The target is a C-type lysozyme inhibitor domain-containing protein from Hyphomicrobiales: MSLLSLPLALAGVAASAEPSLAVEANYRCSGGSALTARFSPPGTEPGHVVLSFGTGHSVTLPQQLSADGGRYAGDGIEFWIKGRDATLRRGGGSETCSTS

The starting design is a helical minibinder of 89 residues: SRRRQREALTELAFRLLTEIFSDESSETLREFIREVERILRRAPEISVSESTREYRRAMRRLGLGDEEQQLKALTVFNIVLNYYLILQD

Predicted structure:
Amino acid sequence: MSLLSLPLALAGVAASAEPSLAVEANYRCSGGSALTARFSPPGTEPGHVVLSFGTGHSVTLPQQLSADGGRYAGDGIEFWIKGRDATLRRGGGSETCSTS
Amino acid sequence: SRRRQREALTELAFRLLTEIFSDESSETLREFIREVERILRRAPEISVSESTREYRRAMRRLGLGDEEQQLKALTVFNIVLNYYLILQD
Repeated sequence: MSLLSLPLALAGVAASAEPSLAVEANYRCSGGSALTARFSPPGTEPGHVVLSFGTGHSVTLPQQLSADGGRYAGDGIEFWIKGRDATLRRGGGSETCSTS
Repeated sequence: SRRRQREALTELAFRLLTEIFSDESSETLREFIREVERILRRAPEISVSESTREYRRAMRRLGLGDEEQQLKALTVFNIVLNYYLILQD
């Protein structure tokens, strides 16, 4: 029973060559805001996105049903993605955002 | 790499769709997966709304699932389509 058997299991877990299933994207918005969105993997229940703003503030928005695109909303904030474009609604205002 | 991440997410999506439609024949499900692959390949060239309409047409043509299963499958597609587009080179 050598310690080498135990590291083999950890090496399998520590091998980070596999791609993340959580998508991260950096957005620039029309009002001058920058944000990073980190999306839950497909099939996560409940689905969500974490928005991190340049100020250091972040929010987590639950996924909502939508006819098309990915819609995330909670606590008066909505982030709705369609391809590389998104709309951010908060505080009674609306911005268009994009990632590249 | 973005390509590897896109491929892994697409494979996960196909597994999720297979689970959702587990009561369908293997033949029907394989045909559906081929349709989804075709839609994703065209997705950078057409609108998100148009891609979503093509996806719904494929489900209708193949007689896939009840309304609840179709809604779950649409949720998977809406996520994967956008990740596919975000992760383009």

The site combines target loops around P19, P42 and S66–G69 with hydrophobic strand residues such as V23, F39 and I81. All structures and outcomes here come from computational prediction, not measurement. Each step mutates the parent, the best binder so far.

Step 1. What do S49->G and V80->I do? On helix 3, S49 hydrogen-bonds to target D68; on helix 4, V80 rests against target P42.

Prediction: The design ranks worse. Neither replacement keeps a steady contact, and glycine has no hydroxyl to offer the aspartate.

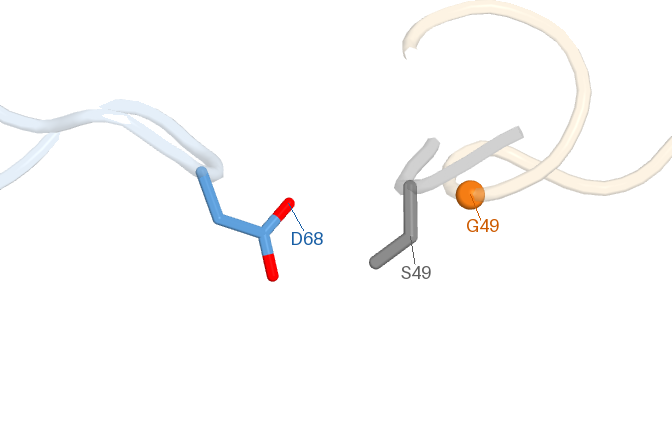
S49->G beside target D68, with the old side chain gray, the new one orange and the target blue. These views use one predicted model apiece and draw its polar contacts as dashes; only those that persist from model to model count as bonds in the text.

Step 2. What follows from L74->M, Y83->N, L87->Y and D89->N? Y83, on helix 4, lies against target V23, F39 and P42 and hydrogen-bonds to the target's S40 backbone. The others only graze the target.

Prediction: Predicted binding is much weaker. M74 reaches target A67 and Y87 meets target V23, but N83 keeps only V23. Losing the aromatic ring probably leaves this hydrophobic patch underfilled.

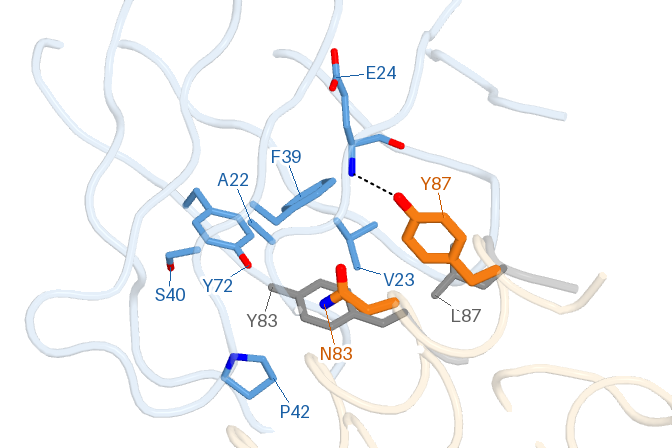
Y83->N and L87->Y near target V23, F39, S40 and P42.

Step 3. How do L16->F and A73->F fare? L16, on helix 1, touches target P42 and G43; A73 has no steady contact.

Prediction: This is a far poorer predicted binder. F16 keeps only G43, F73 stays off the target, and binder T52 and R56 lose their contacts. Added bulk may disturb helix packing.

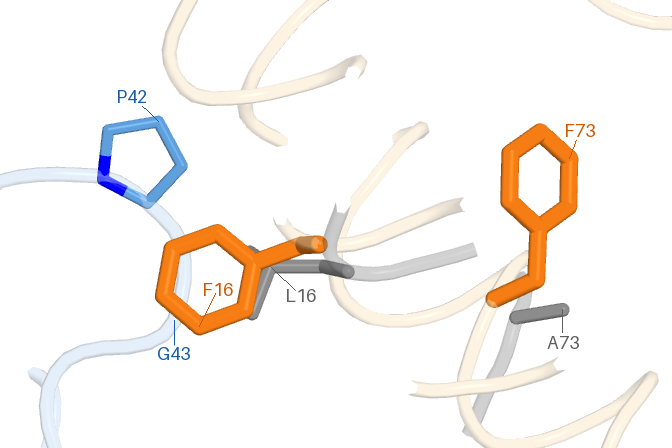
L16->F and A73->F with target P42 and G43.

Step 4. What about L12->M and N78->Q? L12, on helix 1, touches target P42. N78, on helix 4, lies against target D68 and G69 and hydrogen-bonds to the S66 and G69 backbones.

Prediction: The ranking is about the same, and the parent stays. M12 shifts to target L21, while Q78 bonds to the backbones of target A67 and G69, apparently a comparable role for the longer amide.

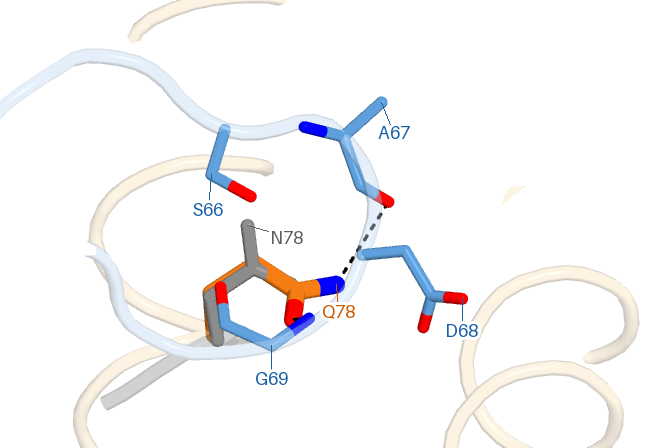
N78->Q beside target S66–G69.

Step 5. What if R4->F, L12->I, L16->V and N78->K come together? R4 hydrogen-bonds to the target's A17 backbone, both leucines touch target P42, and N78 holds the target's S66–G69 loop.

Prediction: Predicted affinity decreases sharply. I12 adds target L21, but F4 disengages, V16 leaves P42, and K78 keeps only the S66 bond. These losses may add up.

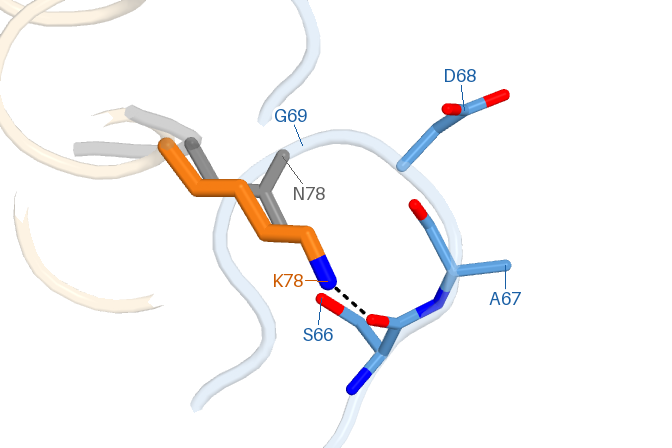
N78->K beside target S66–G69.

Step 6. What comes of Q5->F and L74->Y? Q5, on helix 1, touches target P19 and hydrogen-bonds to the S20 backbone; L74 grazes target S66 and A67.

Prediction: The pair is computed to be strongly unfavorable. Y74 settles on A67, and F5 moves to target L21 and V23. Its ring cannot replace the hydrogen bond, a plausible cost.

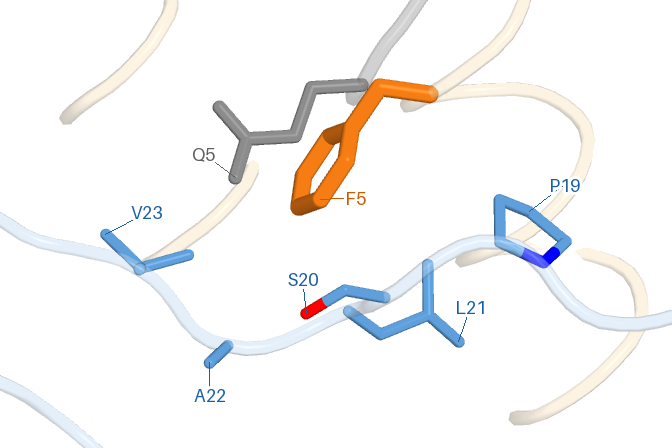
Q5->F along target P19–V23.

Step 7. How about Q5->D with D89->N? Q5 engages target P19 and S20, while the terminal D89 brushes target R84.

Prediction: The design ranks far worse. N89 leans on target R84, but binder Q88 loses its bond there and D5 has no steady contact. Aspartate is perhaps too short, and its side chain cannot donate a hydrogen bond.

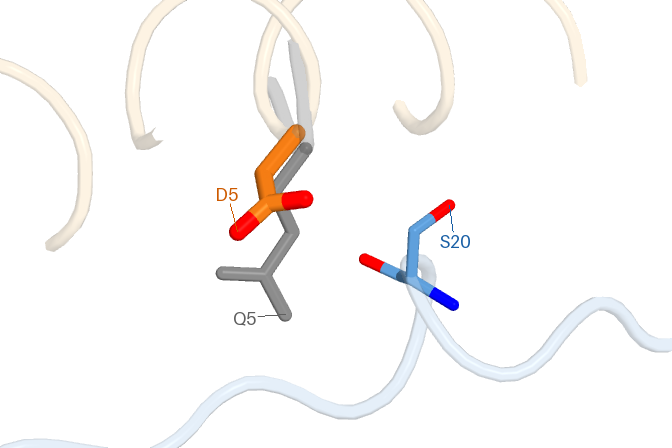
Q5->D near target S20, with the old binder overlaid on the new pose.

Step 8. And Q5->L with Q88->E? Q5 bonds to target S20, and the backbone of Q88 to target R84.

Prediction: Predicted binding is much weaker. E88 keeps its backbone bond, whereas L5 only touches target L21, again suggesting that nonpolar contact cannot replace hydrogen bonding at position 5.

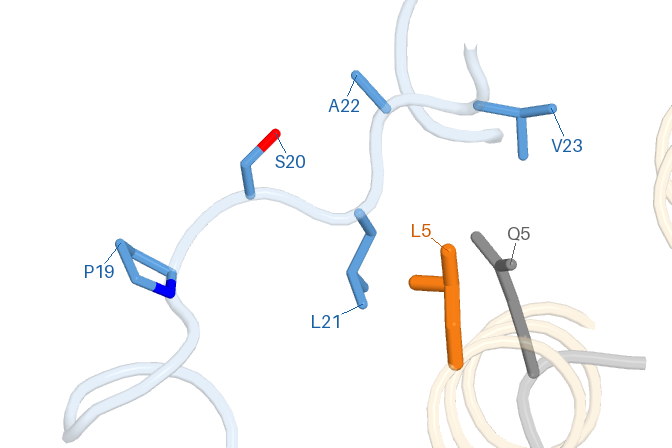
Q5->L along target P19–V23.

Step 9. What do T52->I, N78->R, I79->T and D89->L do? T52 touches target D68, N78 holds that same loop, I79 lies against target P42 and Q63, and D89 brushes target R84.

Prediction: Predicted affinity is essentially unchanged, so none is kept. I52 and L89 lose contact and R78 retains only D68, while T79 keeps P42 and hydrogen-bonds to Q63. Gains and losses may cancel.

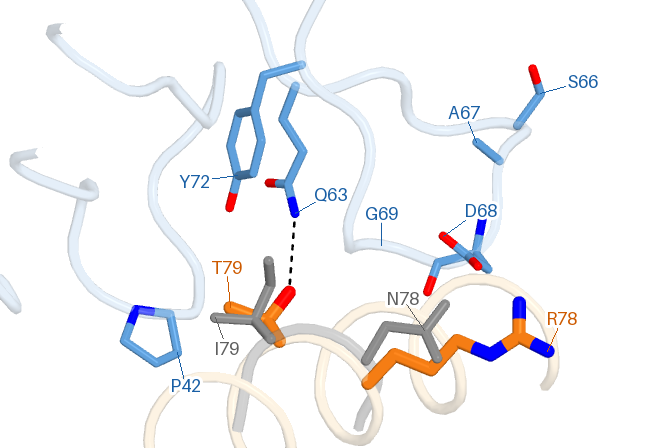
N78->R and I79->T with target P42, Q63 and S66–G69.

Step 10. What happens with L9->W and L16->W? These helix 1 leucines share target P42, with L9 also touching target L21 and L16 target G43.

Prediction: The result is a much poorer predicted binder. W16 keeps its partners and W9 trades L21 for target V23, while binder R2 and V48 lose contacts. The large rings may change how the binder sits.

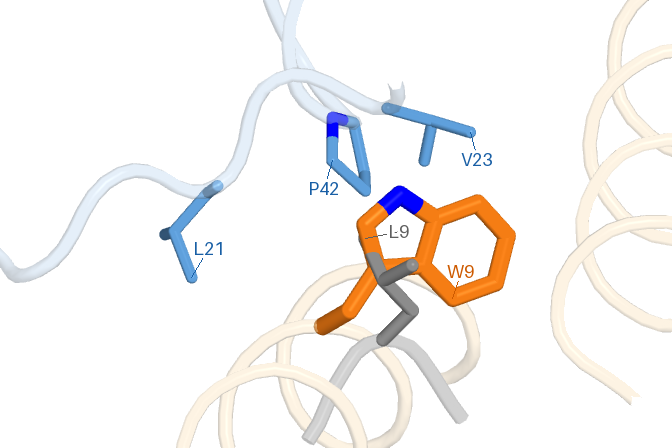
L9->W among target L21, V23 and P42.

Step 11. How do Q5->R and L12->M compare with the parent, where Q5 engages target P19 and S20, and L12 target P42?

Prediction: They rank about level, and the parent stays. M12 only grazes P42, and R5 hydrogen-bonds to the target's A22 backbone. A long hydrogen-bond donor seems able to stand in for glutamine.

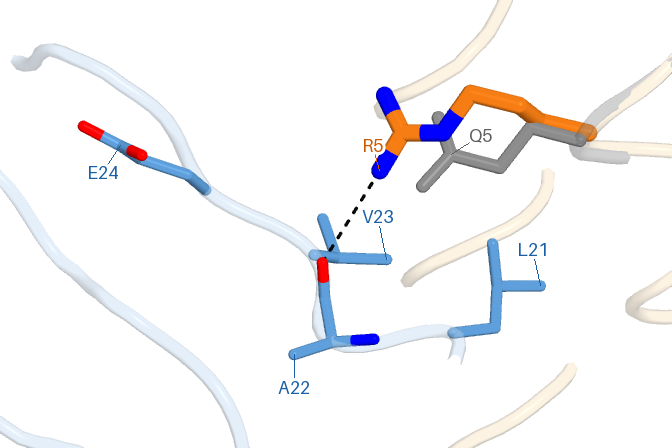
Q5->R near target L21–E24, with the old binder overlaid on the new pose.

Step 12. What follows from Y55->F, V76->I, N78->D and Y84->R? Of these, only N78 steadily contacts the target, at its S66–G69 loop.

Prediction: Predicted binding is stronger, and this becomes the parent. D78 keeps only its contact and bond with target G69, I76 grazes target G43, and binder F55 and R84 make no steady contact. Binder Y83 gains target I81 and a hydrogen bond to target Y72, though binder L16 and T52 disengage. Better seating of Y83 may help, but no single mutation can be credited.

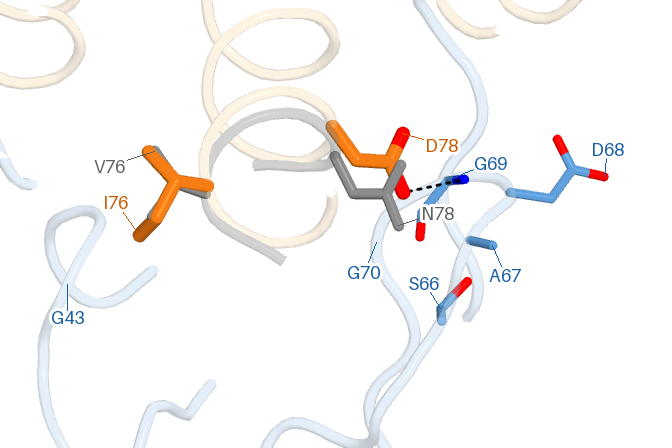
N78->D and V76->I with target G43 and S66–G70.

Step 13. What about I76->V and I86->T? I76 grazes target G43, while I86, late in helix 4, rests on target F39 and T99.

Prediction: Predicted affinity decreases greatly. V76 has no steady contact, and T86 gives up both partners for a bond to the target's G83 backbone. The smaller, polar side chain probably covers this surface poorly.

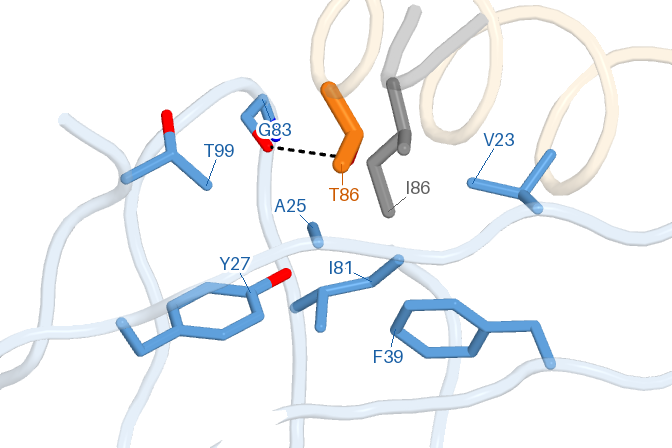
I86->T among target F39, G83 and T99.

Step 14. How do Y83->R and L87->E fare? Y83 touches target V23, F39, P42 and I81 and bonds to target S40 and Y72; L87 also touches V23.

Prediction: They are computed to be highly unfavorable. R83 keeps the hydrogen bonds but loses P42 and I81, and E87 stays on V23. Placing charges against a hydrophobic patch is likely costly.

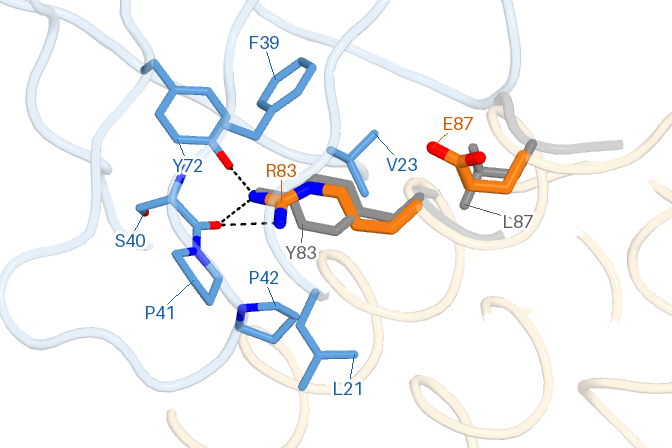
Y83->R and L87->E near target V23, F39, S40, P42 and Y72.

Step 15. What do L29->A and I79->T do? L29, on helix 2, has no steady target contact; I79 touches target P42.

Prediction: The design ranks better and becomes the parent. T79 keeps P42 and hydrogen-bonds to target Q63, and binder L16 regains P42, although binder D78 loses its hydrogen bond and Y83 its step 12 gains. Threonine's methyl and hydroxyl may suit this partly polar spot, but it brings no net gain in step 9's combination, and L29->A may contribute.

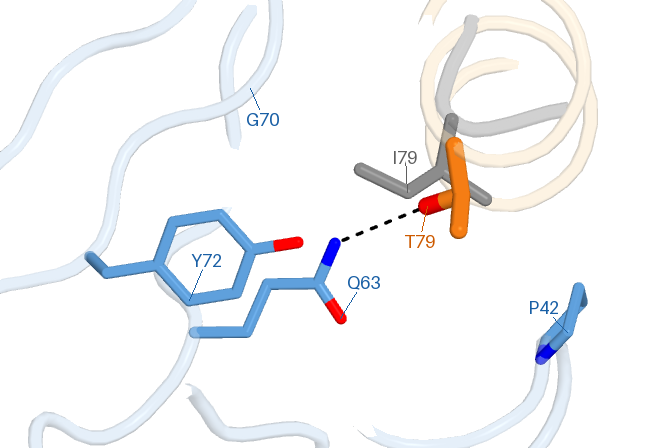
I79->T with target P42, Q63, G70 and Y72.

Step 16. What comes of R4->L and T75->R? R4 now touches target P19, and T75 skims target Q63 and L65.

Prediction: Predicted binding hardly changes, and the parent stays. L4 still touches P19 and R75 only skims the surface, suggesting peripheral roles.

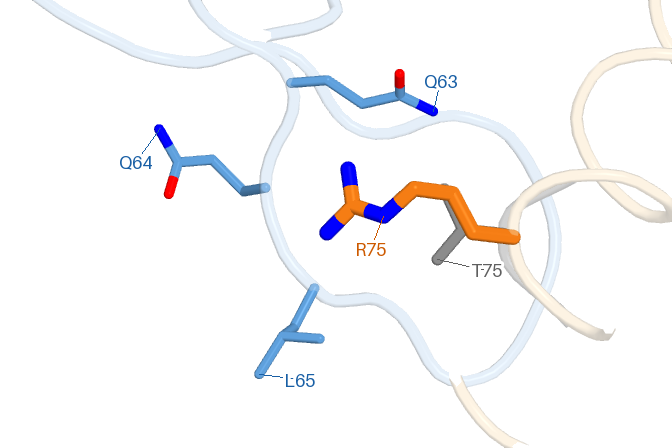
T75->R beside target Q63, Q64 and L65.

Step 17. What happens with L16->F, V48->S, N82->V and I86->P? L16 touches target P42, V48 target K82, and I86 target F39 and T99. N82 touches target I81 and bonds to the G83 backbone.

Prediction: This is a far poorer predicted binder, and its pose shifts. F16 adds target G43 and S48 bonds to target G83, but V82 trades its bond for contact with F39, and P86 merely grazes target R84. Proline may also distort helix 4.

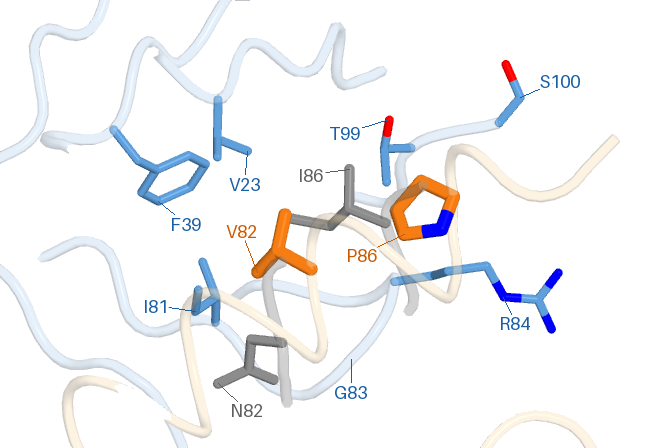
N82->V and I86->P near target F39, I81, G83 and T99.

The best design comes from step 15 and carries L29->A, Y55->F, V76->I, N78->D, I79->T and Y84->R. It ranks better than the start, with a confidently predicted interface: SRRRQREALTELAFRLLTEIFSDESSETAREFIREVERILRRAPEISVSESTREFRRAMRRLGLGDEEQQLKALTIFDTVLNYRLILQD

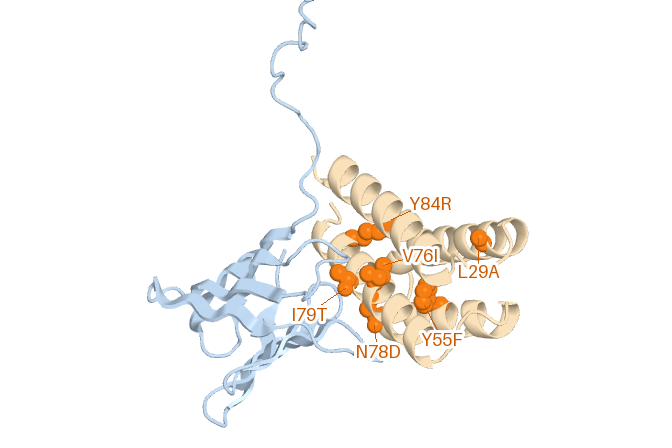
The final complex, with the target pale blue, the binder pale orange and side chains that differ from the start as orange spheres.

The predictions favor a binder that surrounds target P42 with helices 1 and 4, though mutations come in groups, so each position's role is an inference. On helix 4, they favor aromatic Y83 and aliphatic I86 over the target's F39 patch, T79 bonding to target Q63, and N82 bonding to the target's G83 backbone. Position 78 appears flexible, with aspartate in the best design. On helix 1, they favor leucines at 9 and 16, a moderate-sized nonpolar residue at 12, and a long hydrogen-bond donor at 5. On helix 3, S49 supplies a hydroxyl to target D68. They disfavor combinations with nonpolar residues or aspartate at 5, bulky rings at 9 or 16, asparagine or arginine at 83, and threonine or proline at 86.